Engineer: A tryptophan stands out on a mostly helical, charge-rich patch of our target, a DUF2622 domain-containing protein.

The target sequence is: MARFVTRIELHAASWDDYNDLHARMEAKGFLRTIESSSGDHYELPTATYYVESTLTTEQVAQHAREAANATGKTNSVITTEGSSYFYLNKA

The starting nanobody is: QVQLQESGGGLVQAGGSLRLSCAASGSISSNNPMGWYRQAPGKQREFVAISIKGTPLYAGSVKGRFTISRDNAKNTVYLQMNSLEPEDTAVYYCNVLKDYNRYWGQGTQVTVSA

The predicted pose of the binder on its target:
């Protein structure tokens, strides 16, 4: 299992568009929270998602791009594989 | 503030049907996605279905058996569950997405006996 963080920016978008994105991303198994080594869950920044998967980085990004495209907005997507260190609020 | 109230859960034999309802109070619109998650004992809460713009989305395990629908005039979402299996036994939670927040109901128990 690899760890992935994905950040999405929707262009010319409203809060309604980001709510739509969040629903679609969660339906694909992406999470708005990240788990620390101690097992606590923390809230990721806006339009930032976490998933653990056996997929490649490209495949994870492609799934995220599909969800973003389905909102009808032009968008930017970046997916990074690896460990994260973070300063976030508990969920 | 958004408050959600689920109803319609119960005990049913395998192969049976149930219809869940979730009424939302507070300020929401048809653009706020509403849906259903479930949590079986000892398992993580999992996605079931969500009503969004366009075609609703379903978890693979429930496609063809469950149907989500929405009455925007009543701010109510429904989950029609057909061909129920024991593996569908769980607490079913309604949710809505508003202003980057996900609001949850209290849950309704669905138990499917063999």
């Amino acid at each position: 299992m690899a760890r992935f963080v994905t950040r999405i920016e929707l262009h010319a978008a409203s809060w309604d568009d980001y709510n739509d994105l969040h629903a679609r991303m969660e339906a694909k198994g992406f999470l708005r929270t990240i788990e620390s080594s101690s097992g606590d869950h923390y809230e990721l920044p806006t339009a930032t998602y976490y998933v653990e998967s056996t997929l490649t980085t490209e495949q994870v990004a492609q799934h995220a791009r599909e969800a973003a495209n389905a909102t009808g907005k032009t968008n930017s997507v970046i997916t990074t594989e690896g460990s994260s260190y973070f300063y976030l609020n508990k969920a | 503030q958004v408050q959600l109230q689920e109803s319609g859960g119960g005990l049913v034999q395998a192969g049976g049907s149930l219809r869940l309802s979730c009424a939302a109070s507070g300020s929401i619109s048809s653009n706020n996605p509403m849906g259903w998650y479930r949590q079986a004992p000892g398992k993580q809460r999992e996605f079931v279905a969500i009503s969004i713009k366009g075609t609703p989305l379903y978890a693979g395990s429930v496609k063809g058996r469950f149907t989500i629908s929405r009455d925007n005039a009543k701010n109510t979402v429904y989950l029609q569950m057909n061909s129920l299996e024991p593996e569908d036994t769980a607490v079913y939670y309604c949710n809505v997405l508003k202003d980057y927040n996900r609001y949850w109901g209290q849950g309704t128990q669905v138990t499917v006996s063999a």

Analyst: Every verdict on binding comes from a computed assessment of a predicted structure, with nothing measured. Residues are numbered sequentially along each chain, without an antibody scheme.

Engineer: Predict how target engagement changes with tyrosine in place of the binder's Ile52 and aspartate in place of Leu57, both in CDR2, plus glycine in place of Tyr100 in CDR3.

Analyst: The starting design has no reliable placement on the target, so its contacts are unknown. Engagement is probably weaker. This candidate cannot be placed either, leaving no structural explanation.

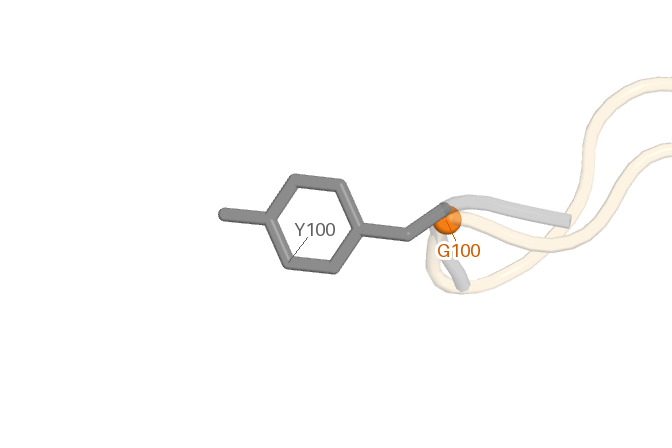
Glycine in place of Tyr100, with no target residue near enough to draw; close-ups show old side chains in gray, new ones in orange and target residues in blue. Here and below, any dashes link polar atoms that lie close in one sampled model; the text goes by what most predictions agree on, which may be fewer bonds.

Engineer: What affinity change is expected with tyrosine in place of Ile52, arginine in place of neighboring Lys53 and lysine in place of Tyr100?

Analyst: A predicted decrease from the start. The binding geometry remains uncertain, and no single mutation can be blamed.

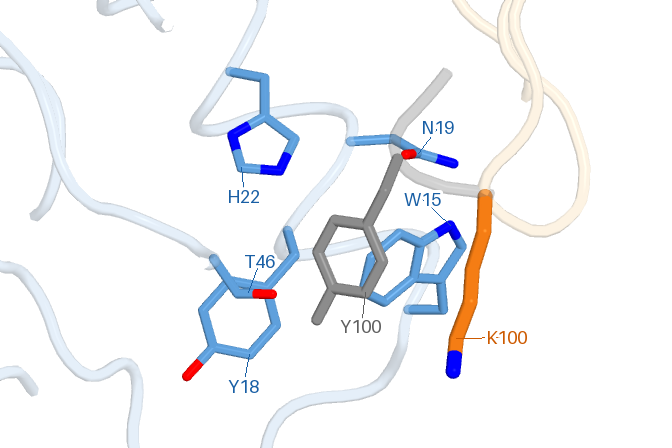
Lysine in place of Tyr100, with target Trp15, Tyr18 and Asn19.

Engineer: True or false: with serine in place of Ile52, the nanobody binds less well than the start.

Analyst: True, as predicted. Again there are no dependable contacts to say why.

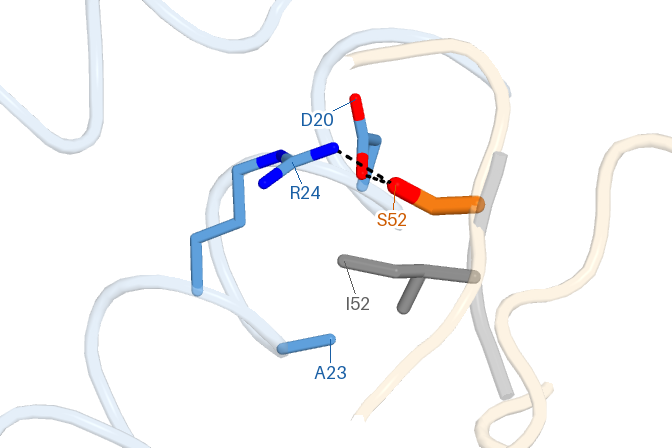
Serine in place of Ile52, with target Asp20, Ala23 and Arg24.

Engineer: What does arginine in place of Tyr100 do to engagement?

Analyst: It is predicted to be far stronger, making this the current lead. The binder now has a credible pose, with Arg100 against target Trp15. Arginine's flat, charged end may suit the indole ring. Lysine brought no gain earlier, though other mutations accompanied it.

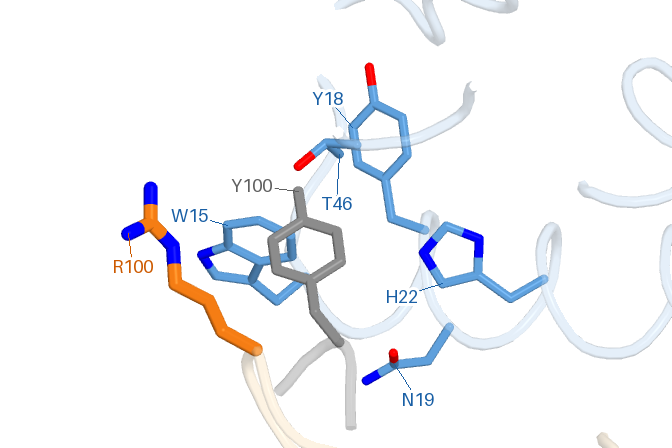
Arginine in place of Tyr100, with target Trp15, Tyr18 and Asn19.

Engineer: Keeping Arg100, what affinity change is expected with glycine in place of Pro33 in CDR1, tyrosine in place of Leu57 and serine in place of Leu97 in CDR3?

Analyst: Pro33 rests against target Asn19 and Ala23, Leu57 against Arg24 and Ala27, and Leu97 against Asn19. A large increase is expected, and all three mutations enter the current lead.

Tyr57 hydrogen-bonds to target Asp20 and Arg24 and covers Ala23, Arg24 and Ala27. Gly33 has no lasting contact, and Ser97 only grazes Asn19. The binder's framework Tyr37 and Phe47 now meet target Glu26, which loses its salt bridge to binder Arg102, while Ile52 trades target Arg24 for Asn19. Smaller residues may let the helix settle against the framework, but the mutations' contributions cannot be separated.

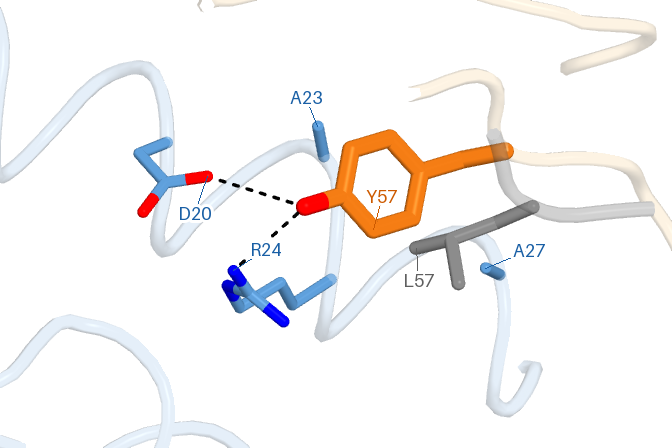
Tyrosine in place of Leu57, with target Asp20, Ala23, Arg24 and Ala27.

Engineer: True or false: phenylalanine in place of Asp99 in CDR3 weakens the current lead's binding.

Analyst: Asp99 sits near the target's similarly charged Asp16 and makes a backbone hydrogen bond to Asn19. True, predicted binding is weaker. Phe99 keeps that bond, removes the like charge and reaches target Trp15, so the contacts don't explain the loss.

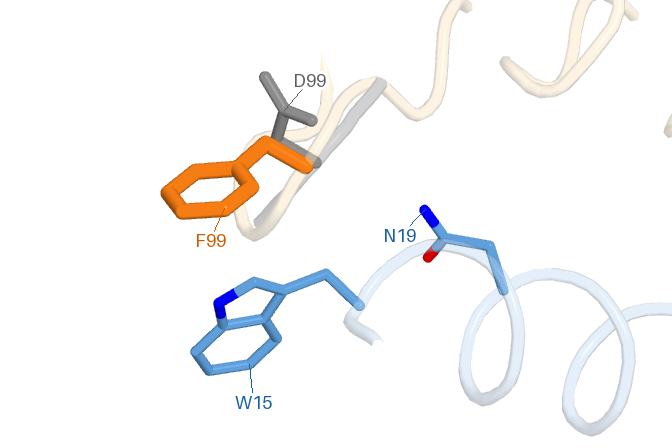
Phenylalanine in place of Asp99, with target Trp15 and Asn19.

Engineer: Predict the consequence of leucine in place of Asn31 in CDR1.

Analyst: Asn31 lies against target Asp16. Engagement is probably much weaker. Leucine holds no stable contact, and a hydrocarbon likely suits that carboxylate less than an amide does.

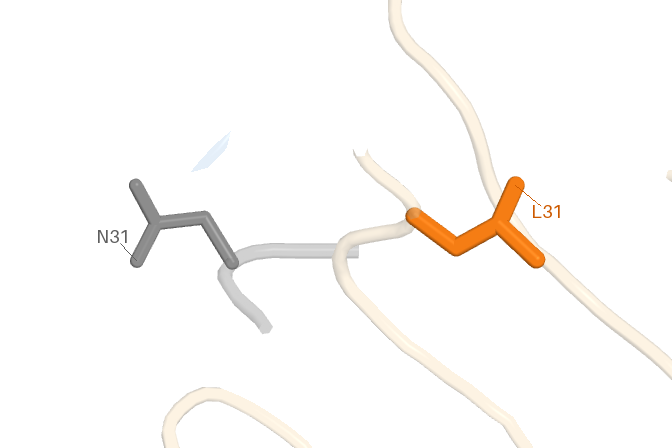
Leucine in place of Asn31, with no target residue near enough to draw.

Engineer: What is expected for affinity with aspartate in place of Ser97, histidine in place of Asp99 and asparagine in place of Arg102, all in CDR3?

Analyst: Ser97 and Asp99 meet target Asn19, while Arg102 leans on target Arg32 despite their shared charge. A large decrease is expected. No reliable pose remains, so the cause is unclear.

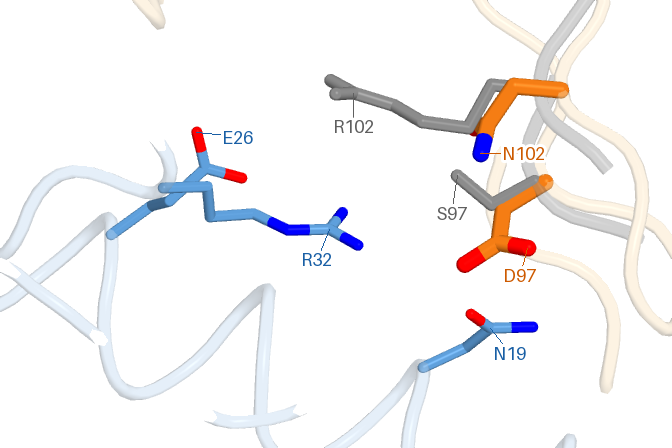
Asparagine in place of Arg102 and aspartate in place of Ser97, with target Asn19, Glu26 and Arg32.

Engineer: True or false: with serine in place of Asn31, the candidate binds less well than the current lead.

Analyst: This again alters the contact with target Asp16. True, and by a wide predicted margin. Ser31 only brushes Asp16, and binder Lys53 comes away from it, although binder Asn32 and the Asp99 backbone gain hydrogen bonds to it. Asparagine's reach may matter along with its polarity.

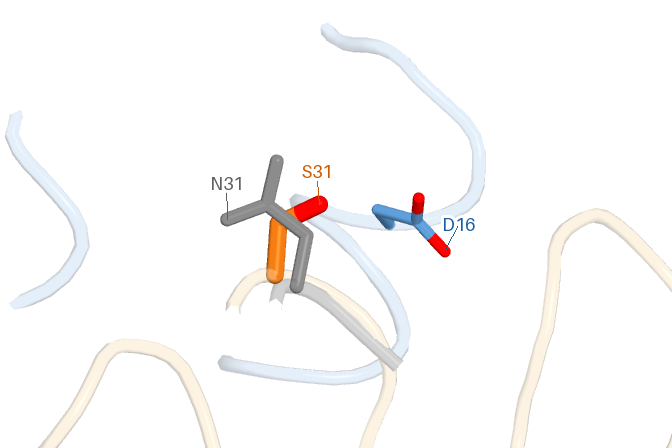
Serine in place of Asn31, with target Asp16.

Engineer: Predict engagement with tryptophan in place of Tyr57, methionine in place of adjacent Tyr58 and phenylalanine in place of Arg100.

Analyst: Tyr57 spans the target helix from Asp20 to Ala27, Tyr58 skims Ala27, and Arg100 meets Trp15. Engagement is probably far weaker, and the binder can no longer be placed confidently. Tryptophan may be too bulky or the arginine may be missed, but neither is tested alone.

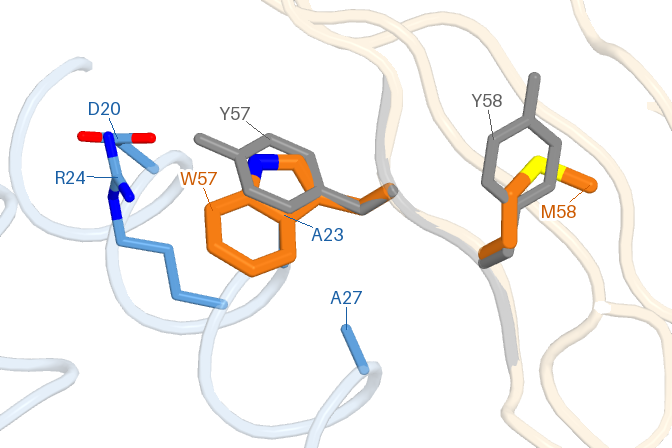
Tryptophan in place of Tyr57 and methionine in place of Tyr58, with target Asp20, Ala23, Arg24 and Ala27.

Engineer: How should affinity change with tyrosine in place of Asn31, serine in place of Ile50 in CDR2 and serine in place of Arg100?

Analyst: Those residues touch target Asp16, Ala23 and Trp15, respectively. The prediction is a steep decrease, without a trustworthy pose. Disturbing three contact points together may leave too little support.

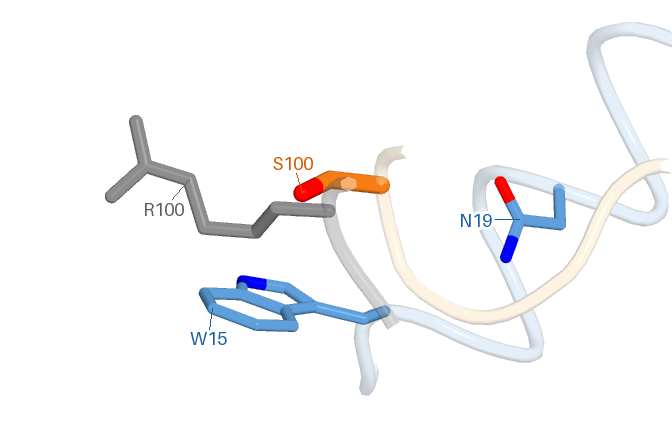
Serine in place of Arg100, with target Trp15 and Asn19.

Engineer: True or false: glutamine in place of Arg102 weakens binding.

Analyst: Arg102 presses against the target's positive Arg32. True, modelled binding is much weaker. Gln102 only grazes target Asn19 and Arg32. Target Asp16 gains hydrogen bonds but loses its packing with binder Asn31 and Lys53, and Asp20 exchanges its Tyr57 hydrogen bond for a Lys53 salt bridge. Arginine's packing may steady the wider interface enough to outweigh the repulsion.

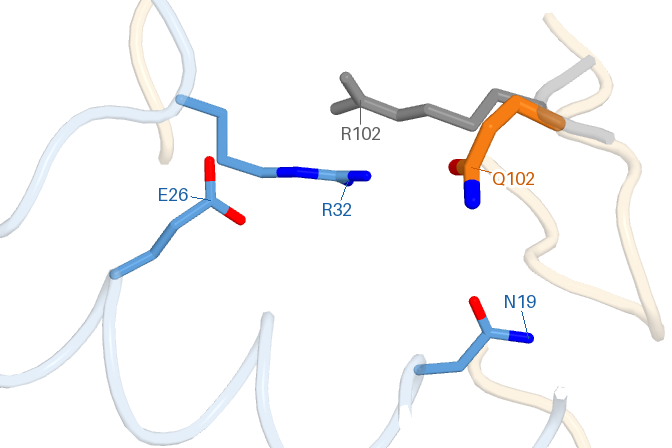
Glutamine in place of Arg102, with target Asn19, Glu26 and Arg32.

Engineer: What follows for engagement from tyrosine in place of Ser97?

Analyst: Ser97 lightly touches target Asn19. Much weaker engagement is predicted. Tyr97 contacts target Asn19, His22 and Ala23 and hydrogen-bonds to Glu26. However, binder Lys53 leaves Asp16 and pairs with Asp20, which loses its bond to Tyr57. The added bulk may disturb the fit elsewhere.

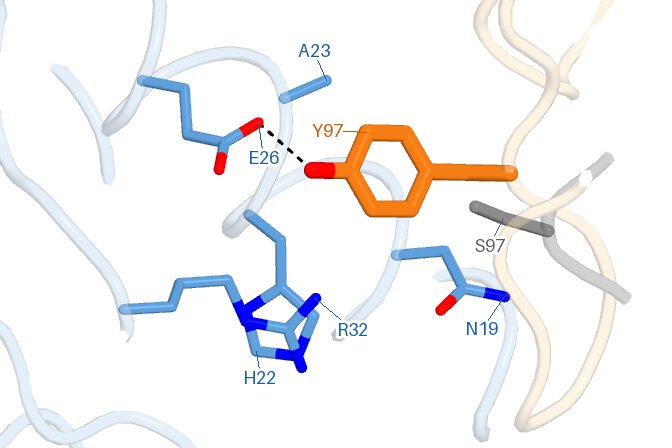
Tyrosine in place of Ser97, with target Asn19, His22, Ala23 and Glu26.

Engineer: And the expected affinity change with methionine in place of that same Ser97?

Analyst: A predicted decrease, milder than with tyrosine. Met97 sits more fully against target Asn19, and binder Arg102 regains its salt bridge to Glu26. Those gains don't explain the result, though the series suggests a preference for a small, neutral residue.

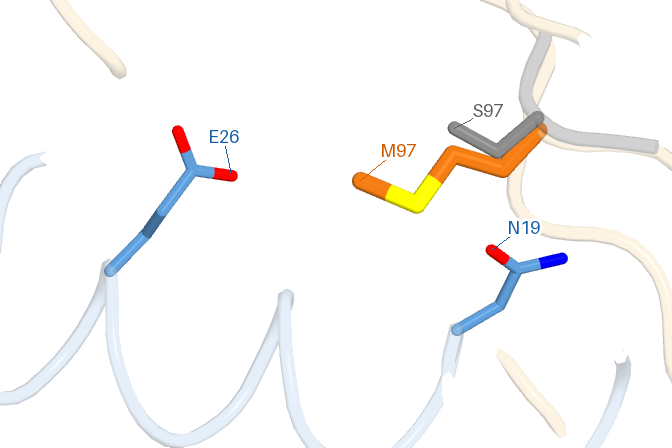
Methionine in place of Ser97, with target Asn19 and Glu26.

Engineer: True or false: with leucine in place of Arg102, binding falls below the current lead's.

Analyst: The contact in question is again with target Arg32. True, it falls far below in the prediction. Leu102 scarcely reaches Arg32, and the pose shifts. Binder Asn31 and Lys53 lose their packing on Asp16, Ile52 leaves Asn19, and Lys53 pairs with Asp20 but nears the target's positive Arg24. As with glutamine, the effect seems to spread across the interface.

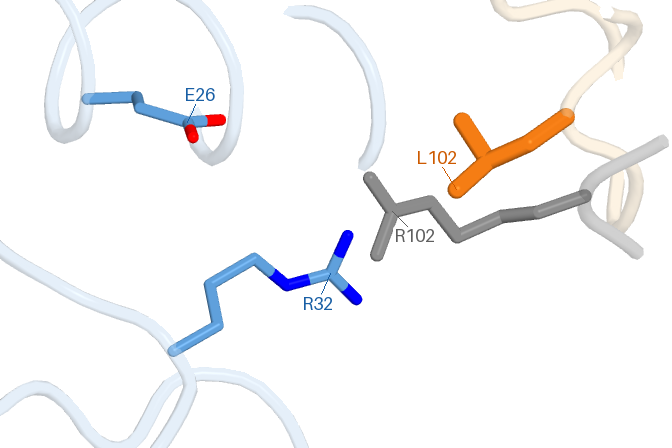
Leucine in place of Arg102, with target Glu26 and Arg32.

Engineer: Predict the effect of glycine in place of Asn32 in CDR1.

Analyst: Asn32 makes only glancing contact with target Asp16. Engagement is probably weaker. Gly32 skims target Asp16, Asn19, Asp20 and Ala23 in a shifted pose. Binder Ile52 slides from Asn19 and Asp20 to Ala23 and Arg24, and Phe47 leaves Glu26. Asn32 may help hold the loop's shape.

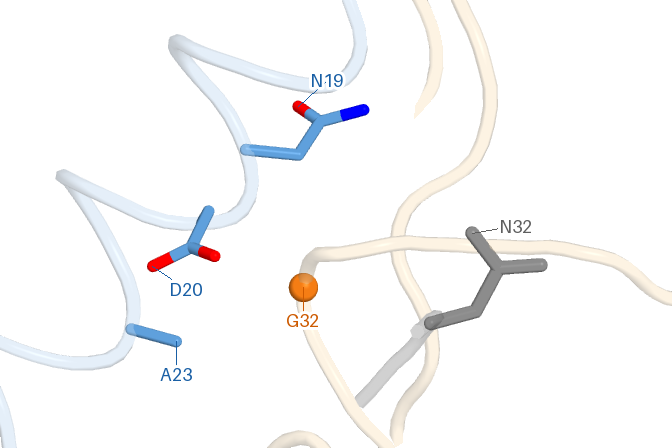
Glycine in place of Asn32, with target Asn19, Asp20 and Ala23.

Engineer: What affinity change is expected with lysine in place of Ser30 in CDR1, threonine in place of Asn31 and tyrosine in place of Ile52?

Analyst: Ser30 has no regular partner, Asn31 meets target Asp16, and Ile52 rests on Asn19 and Asp20. A large decrease is expected. Tyr52 keeps those contacts and hydrogen-bonds to the Asp16 backbone, but neither Lys30 nor Thr31 holds the target, and binder Lys53 loses Asp16 and Asp17. Loosening that acidic patch is a plausible cause, though no mutation is isolated.

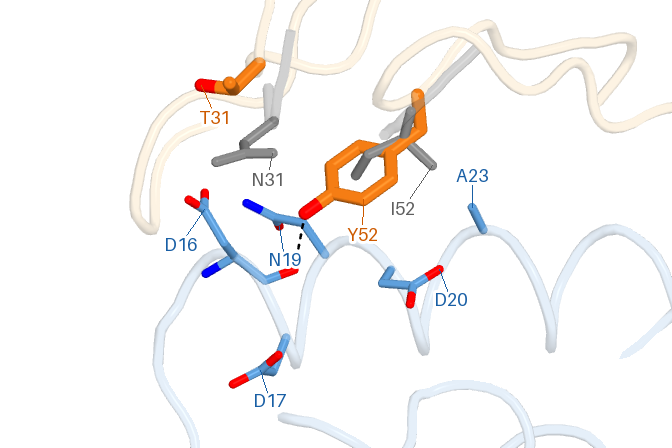
Tyrosine in place of Ile52 and threonine in place of Asn31, with target Asp16, Asp17, Asn19 and Asp20.

Engineer: True or false: tyrosine in place of Lys53 makes the candidate bind less well.

Analyst: Lys53 lies along target Asp16 and Asp20 and forms a salt bridge with Asp17. True, predicted binding is far weaker, and no dependable pose emerges. Those aspartates likely favor a positive partner.

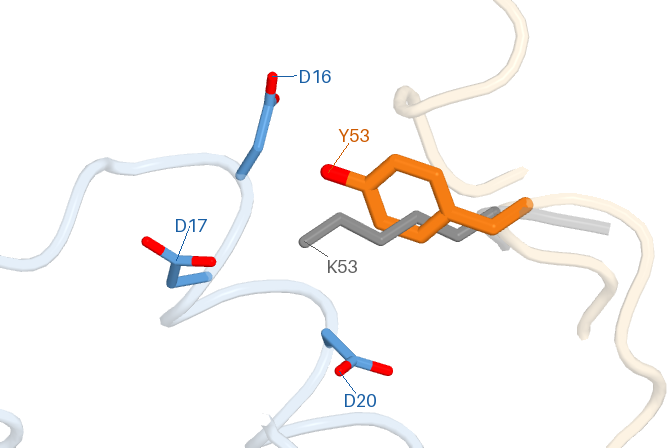
Tyrosine in place of Lys53, with target Asp16, Asp17 and Asp20.

Engineer: Predict the consequence of phenylalanine in place of Tyr57.

Analyst: Tyr57 hydrogen-bonds to target Asp20 and Arg24 and covers Ala23, Arg24 and Ala27. Engagement is probably stronger, and this becomes the current lead. Phe57 keeps the packing without the hydrogen bonds. The ring seems to be what matters, and the hydroxyl may not repay the cost of shedding water.

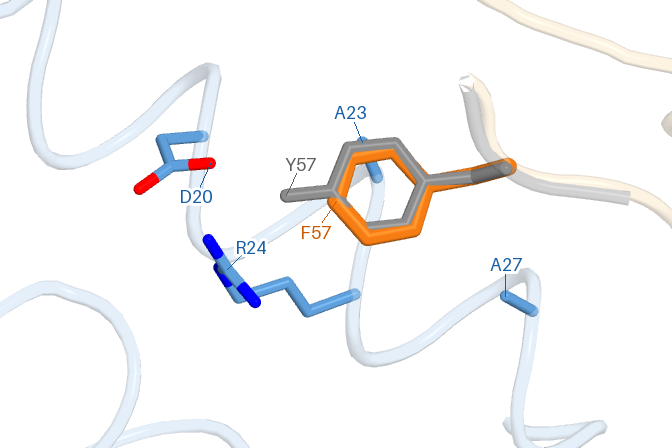
Phenylalanine in place of Tyr57, with target Asp20, Ala23, Arg24 and Ala27.

Engineer: Which design comes out best overall?

Analyst: The one carrying Gly33, Phe57, Ser97 and Arg100. It has a confidently modelled interface and is predicted to bind far better than the start.

Its sequence is: QVQLQESGGGLVQAGGSLRLSCAASGSISSNNGMGWYRQAPGKQREFVAISIKGTPFYAGSVKGRFTISRDNAKNTVYLQMNSLEPEDTAVYYCNVSKDRNRYWGQGTQVTVSA

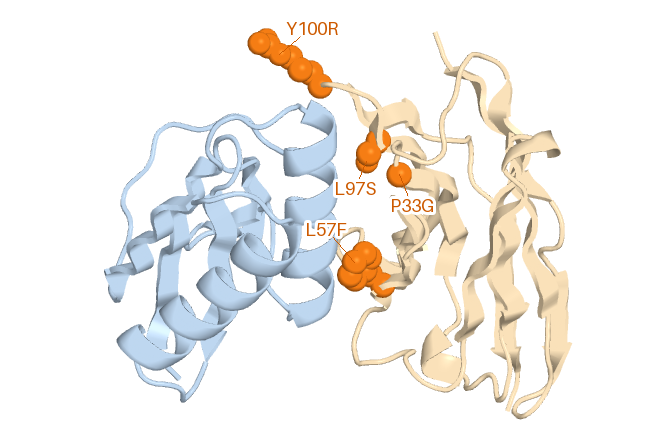
The final complex, with the target pale blue, the binder pale orange and side chains that differ from the start as orange spheres.

Engineer: What does this target want from a binder?

Analyst: The predictions favor arginine at binder position 100 against target Trp15, asparagine at 31 beside Asp16, and lysine at 53 pairing with Asp17. They favor phenylalanine at 57 over target Ala23, Arg24 and Ala27, and arginine at 102 against Arg32. Binder Ile50 and Ile52 add nonpolar packing along the helix, while the framework puts Tyr37 and Phe47 on target Glu26 and Gln44 on His41. Small serine is preferred at 97, and Gly33 is supported only as part of a combination.

They disfavor bulk at 97, glycine at 32, and the replacements tried for Asn31 and Lys53. They also argue against removing Asp99 or Arg102 merely because a like charge is nearby, or trusting a mutation simply because it adds contacts.